The binder covers a stretch of β-strands on the coat protein of Piponevirus, along with a neighboring loop and a short helix. This surface mixes nonpolar side chains with acidic and basic ones. The binder is a nanobody, numbered sequentially along its chain rather than by an antibody scheme. All structures and outcomes here are computed, so any change in binding is predicted rather than measured.

Target sequence: MTISVNDGKVTPQAHVFSQDREQNGSQSALFVNRVGTAGPMGWETIEESVTLAKNAGGDHVRRSVLKVPKIGTKDGAPYVIGSVRYFLTRASSQGCSSEDDLADADAIAANWLANVTVKPLSKKLAPIVG

Starting nanobody: QVQLQESGGGLVQAGGSLRLSCAASGRTSIIDVMGWFRQAPGKEREFVAAIFWSSGGTNYADSVKGRFTISRDNAKNTVYLQMNSLKPEDTAVYYCAAFRLLPYEGFEAYWGQGTQVTVSS

A model of the two together, with the target as the first chain:
Amino acid sequence: MTISVNDGKVTPQAHVFSQDREQNGSQSALFVNRVGTAGPMGWETIEESVTLAKNAGGDHVRRSVLKVPKIGTKDGAPYVIGSVRYFLTRASSQGCSSEDDLADADAIAANWLANVTVKPLSKKLAPIVG
Amino acid sequence: QVQLQESGGGLVQAGGSLRLSCAASGRTSIIDVMGWFRQAPGKEREFVAAIFWSSGGTNYADSVKGRFTISRDNAKNTVYLQMNSLKPEDTAVYYCAAFRLLPYEGFEAYWGQGTQVTVSS
């Protein structure tokens, strides 16, 4: 499976993630955008997993983790300066886990991040103040 | 936490072949990807090849595609780099590397000591 998403640049660039593996028990699914010349240290990754509730009263949980590394050069070698990581966790009660329930919550989350008022505020390293 | 031991370097004639090995020890269960980098004198260290430990998926630098093959033996915690059709431009110190993908932390990388490959014309 291959999934393409655009970044937020003025002229958006596509980031194409190819599936390396499916979820297997506790091992997450892995999607990789193999870009750049630094090899694995420069690749973008999305880890994806679903864990179903084990007990009555527990939640179904979907986790998605995006990692976007930033690469520098020191003494003639590439190195990882750091990364931006985005952790999306959706927990749904067993009575609130229909496809419509999940799709609606996912749409609200995505639209929050993309909202014209929220987006400029979230770029700052400061809390939102009223 | 993870120790990497390379072997198999040496001197070879152009057009020849060489096989590098890298054995991982210690906390090897945390390794997601292993690979090879190389550094020629006066040049930056560059990516050569990588293999995903669980899936076996591979990736290669353009300069080595079709000539080099990375493989693994999970039972021995070892990766191999088969280098065919070697050129003088492949002369470098080859470093084994292992990488952990972390859900909460930054990137972790572990490096071997390097093994010299010299390709004579």

Each variant is built on the working design, the best so far, and compared with it. The starting nanobody has no reliably placed pose on the target.

L101M, in CDR3, is disfavored by the calculation. It trades a branched side chain for a flexible one, but neither version docks convincingly, so there are no contacts to explain the result.

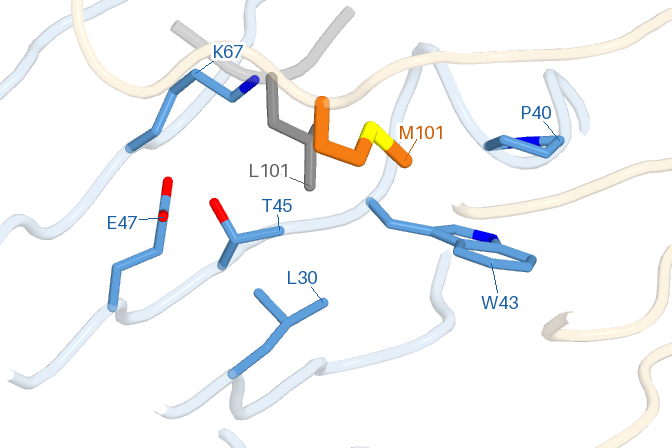
L101M near Pro40, Trp43 and Lys67, with the old side chain in gray, the new one in orange and target residues in blue. Each close-up shows one of several predicted models, with close polar atoms joined by dashes; the text counts only contacts that most of the models share.

F52I, in CDR2, is computed to be unfavorable. An aromatic ring gives way to a smaller aliphatic group, and the pose stays uncertain.

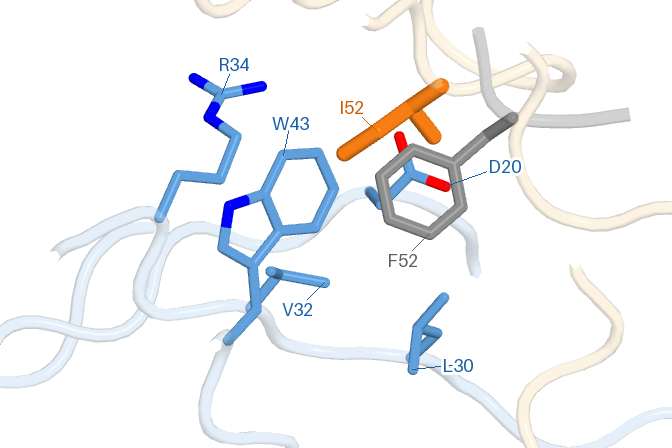
F52I with the target's Asp20, Val32, Arg34 and Trp43.

The CDR2 pair S54A/S55F is disfavored too. Two hydroxyls are removed and a ring is added, again with no dependable pose to interpret. The starting sequence remains the working design.

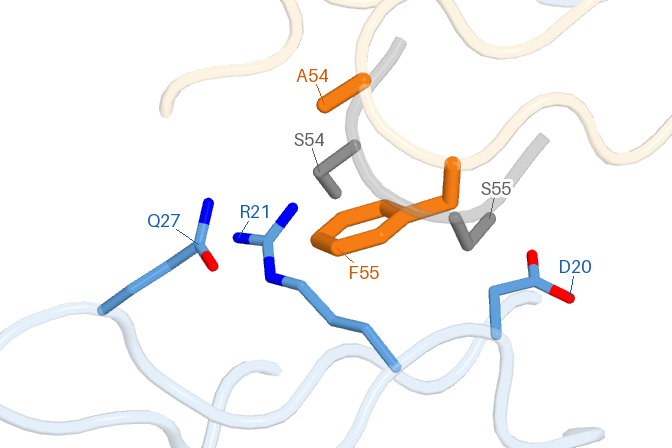
S54A/S55F beside target residues Asp20, Arg21 and Gln27.

P103R, in CDR3, is favored by the calculation and is carried forward. A defined pose now appears, although the new arginine only grazes the target's Glu47 and Lys67. The benefit may come from releasing proline's constraint on the loop more than from anything arginine touches.

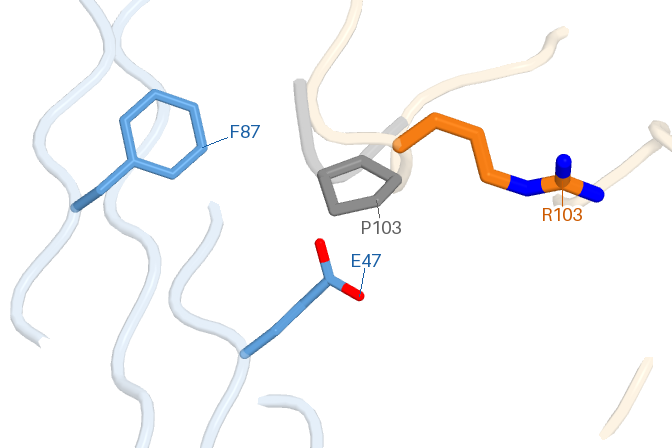
P103R with the target's Glu47 and Phe87.

On this background, L101M makes no appreciable computed difference. The binder's Leu101 rests on the target's Pro40 and hydrogen-bonds through its backbone to Lys67. Methionine keeps both contacts and also reaches Trp43, but gains nothing overall, so leucine stays.

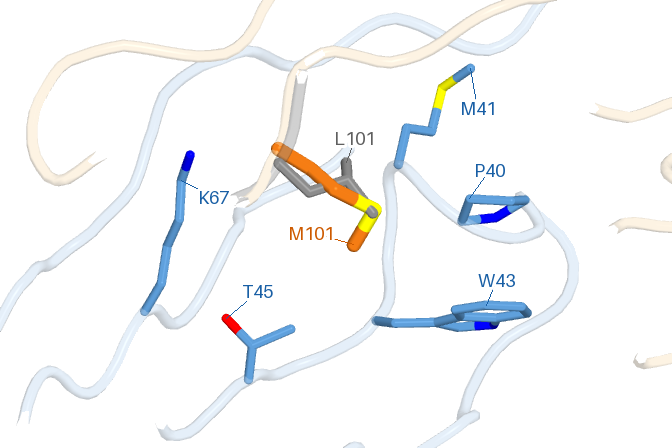
L101M among target residues Pro40, Met41, Trp43 and Lys67.

G57N/E105Y is also computed to be neutral and is set aside. In CDR2, Asn57 forms a hydrogen bond to the target's Asp20, where glycine had no lasting contact. In CDR3, Tyr105 lies against the target's Arg85, but the backbone hydrogen bond that Glu105 made to Lys67 is gone. The binder's Leu102 picks up such a bond, while its Tyr104 leaves the target's Val65. Gains and losses plausibly cancel.

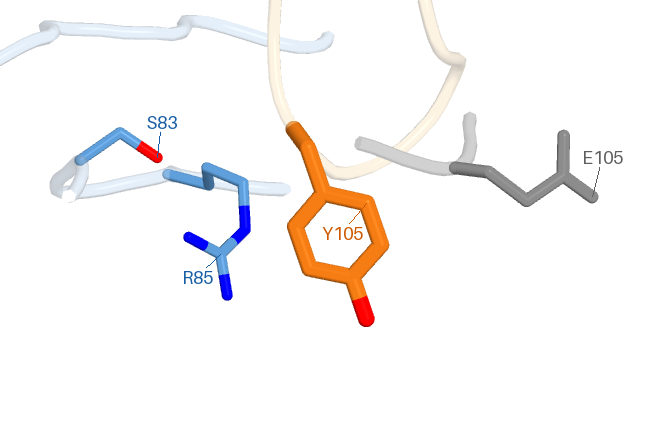
E105Y near the target's Ser83 and Arg85, with the old binder superimposed on the new pose.

The calculation favors N59L/R103T, which becomes the working design. In CDR2, Leu59 sits against the target's Arg34 and Trp43 as asparagine did, and a nonpolar group may better suit the indole ring and arginine's aliphatic stem. Thr103 merely brushes the target's Arg85.

Other contacts shift too. The binder's Asp32 gains a salt bridge to the target's Arg21 and packs against Leu30, though it also nears the like-charged Glu47. The binder's Phe37, Ala50 and Tyr104 lose touch with the target's Ala38, Pro40 and Val65, respectively. Neither mutation can be credited alone.

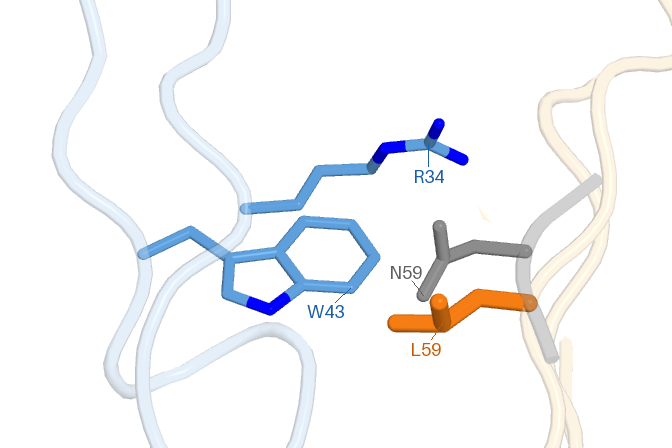
N59L against the target's Arg34 and Trp43.

D32F, in CDR1, is strongly disfavored, and the model no longer settles on a pose. Phenylalanine might pack against the target's Leu30, but it cannot replace aspartate's salt bridge to Arg21, which is the likely loss.

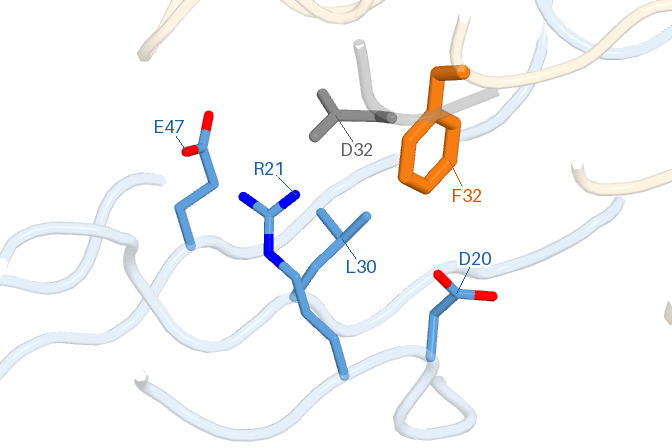
D32F with target residues Arg21, Leu30 and Glu47.

S54K/L101Y is computed to be highly unfavorable, leaving no reliable pose. The binder's Ser54 lay against the target's Arg21, where lysine would bring two positive charges together. Its Leu101 fitted against the target's Pro40, Trp43 and Thr45, where tyrosine may be too bulky. Either mutation could be responsible.

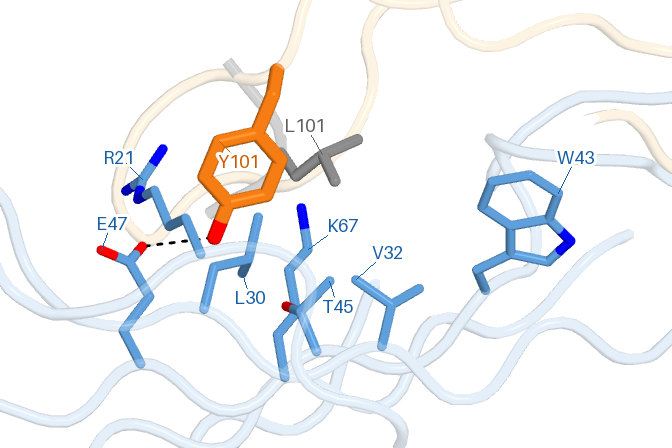
L101Y amid the target's Trp43, Thr45, Glu47 and Lys67.

S54K/G106A is likewise heavily disfavored and loses the pose. The binder's Gly106 only skimmed the target's Lys67, Ser83 and Arg85, though a methyl group could still disturb CDR3. Lys54 is common to both pairs, which makes repulsion from Arg21 a reasonable suspect without proving it. The working design is unchanged.

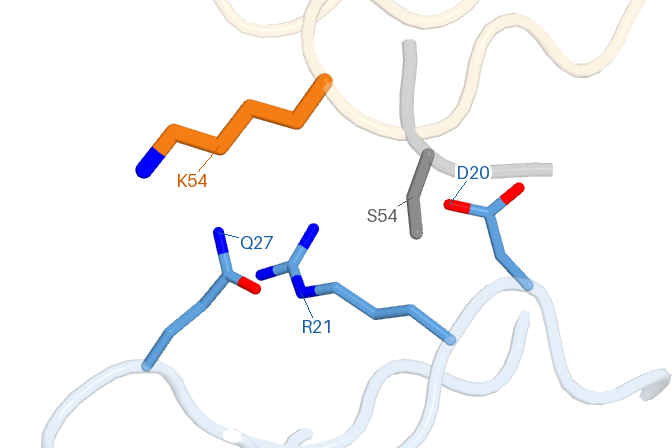
S54K next to the target's Asp20, Arg21 and Gln27.

F107Y, in CDR3, is computed to be favorable and is kept. Both rings pack against the target's Met41, a natural partner for aromatic side chains. The hydroxyl makes no identified new bond, so the contacts leave the gain unexplained.

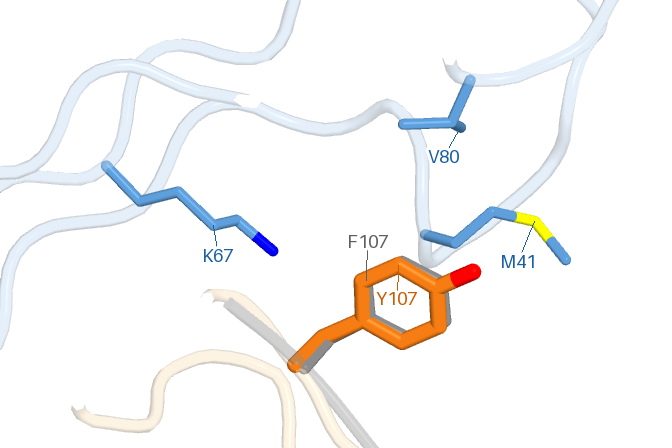
F107Y with target residues Met41, Lys67 and Val80.

L101M is now strongly disfavored. Leucine packed against the target's Pro40 and Trp43 and made its backbone bond to Lys67, whereas methionine yields no trustworthy pose. Since the same mutation was neutral earlier, its cost seems to depend on the surrounding interface.

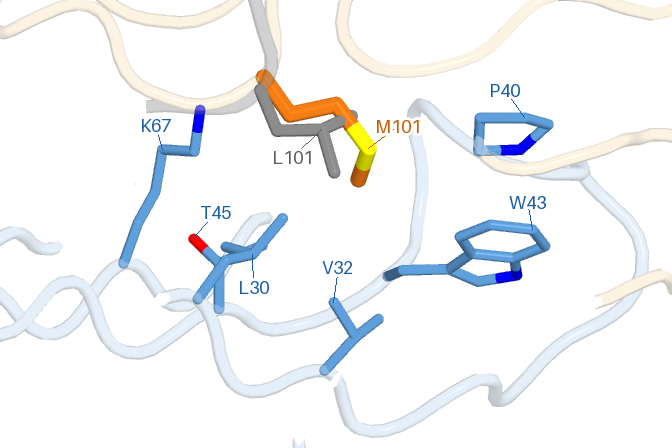
L101M near the target's Pro40, Trp43, Thr45 and Lys67.

G57N alone leaves the computed outcome essentially unchanged and is not adopted. Where glycine had no steady partner, asparagine just grazes the target's Arg34, this time without bonding to Asp20. The binder's Leu102 also slips off the target's Ile46.

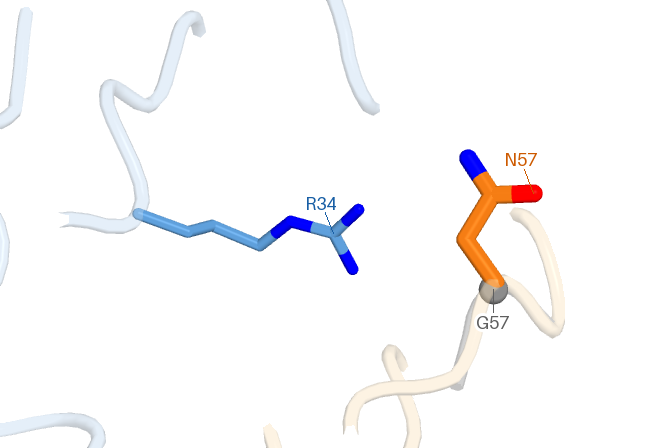
G57N beside the target's Arg34.

The calculation disfavors F99L, in CDR3, by a wide margin, and the pose is lost. The binder's Phe99 covered the target's Pro40 and Met41. Leucine is also hydrophobic, so what it lacks is probably the size and flat face of the ring.

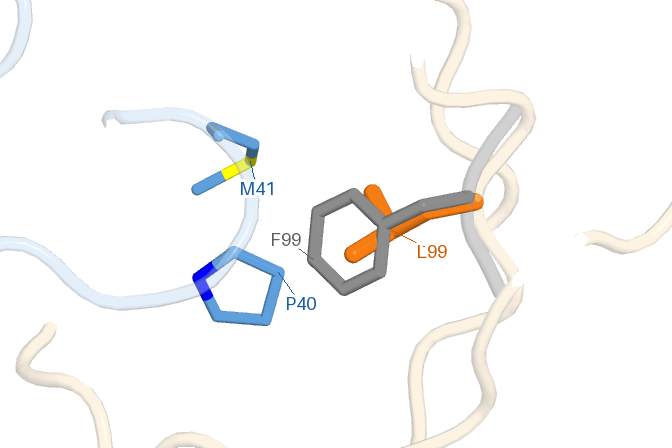
F99L with the target's Pro40 and Met41.

D32Q is computed to be very unfavorable, again without a settled pose. Glutamine is polar and would relieve the repulsion from the target's Glu47, but it is longer than aspartate and cannot form the salt bridge to Arg21. Together with D32F, this suggests that the negative charge matters.

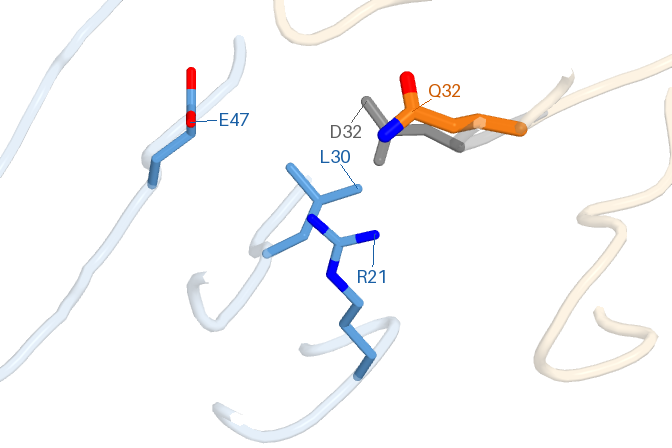
D32Q among target residues Arg21, Leu30 and Glu47.

F52I/G57N is favored by the calculation and becomes the working design. The binder's Ile52 keeps phenylalanine's contacts with the target's Asp20, Val32, Arg34 and Trp43. Its Asn57, unlike glycine, hydrogen-bonds to Asp20 and packs against Arg34. The binder's Ala50 now meets the target's Pro40 and Trp43, and its Ser54 bonds to the backbone of Asp20. Meanwhile, its Asp32 and Leu102 lose their packing on the target's Leu30 and Ile46, respectively.

The smaller isoleucine may let CDR2 settle closer to the surface. G57N alone was neutral on this background and F52I alone was unfavorable in the starting sequence, so the benefit appears to depend on context, perhaps on the pairing itself.

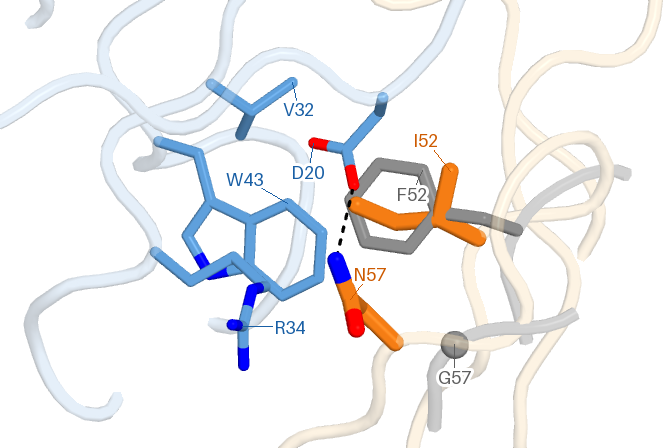
F52I/G57N with the target's Asp20, Val32, Arg34 and Trp43.

Applied to this design, L101M is sharply disfavored. Leucine's packing against the target's Pro40, Trp43 and Thr45 and its backbone bond to Lys67 give way to an uncertain pose. Methionine is tolerated at best, and these later interfaces may need leucine's compact, branched shape.

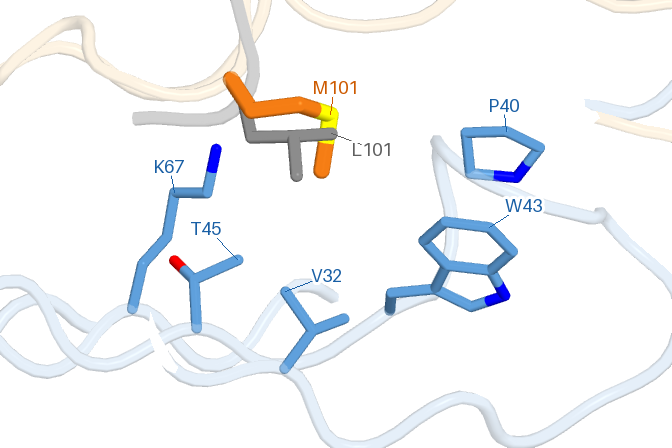
L101M surrounded by target residues Val32, Pro40, Trp43, Thr45 and Lys67.

T103R is computed to be strongly unfavorable and is dropped. Threonine only brushed the target's Arg85, yet restoring arginine leaves no credible pose. That light contact does not explain so large an effect. Arginine improved on proline earlier, but may be too long or too positive for the interface as it now stands.

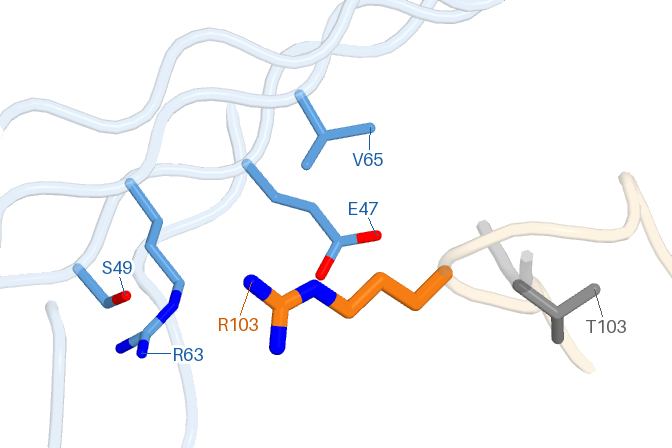
T103R near the target's Glu47, Ser49, Arg63 and Val65.

The best design overall carries F52I/G57N/N59L/P103T/F107Y. It is strongly favored over the start by the calculation, though its predicted interface is only moderately confident.

Final nanobody: QVQLQESGGGLVQAGGSLRLSCAASGRTSIIDVMGWFRQAPGKEREFVAAIIWSSGNTLYADSVKGRFTISRDNAKNTVYLQMNSLKPEDTAVYYCAAFRLLTYEGYEAYWGQGTQVTVSS

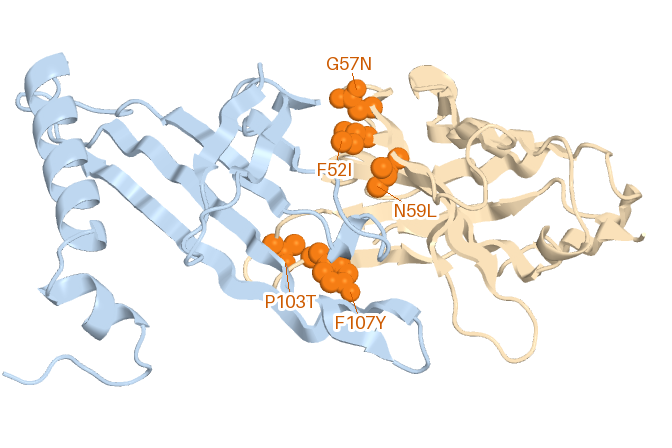
The whole final complex, with the target in pale blue, the binder in pale orange and side chains that differ from the start as orange spheres.

The predictions favor a binder that covers the target's Pro40, Met41 and Trp43 with nonpolar side chains of the right shape. That means an aromatic ring at binder position 99, leucine at 101 and tyrosine at 107, with further packing from Val33 and the framework's Phe37, Phe47 and Trp111. Against the target's Arg34 and Trp43, the preferred design places the aliphatic Ile52 and Leu59, each gained as part of a pair.

Around this core, the models favor complementary polar groups. The binder's Asp32 pairs with the target's Arg21, and its Arg100 with the target's Glu47. Its small polar Ser54, Ser55 and Asn57 hydrogen-bond to the target's Asp20, while the CDR3 backbone bonds to the target's Lys67 and Arg85. The calculations argue against removing the charge at binder position 32, losing the ring at 99, putting methionine at 101 or returning to arginine at 103. Lysine at 54 and tyrosine at 101 are also suspect, though they are seen only alongside another mutation.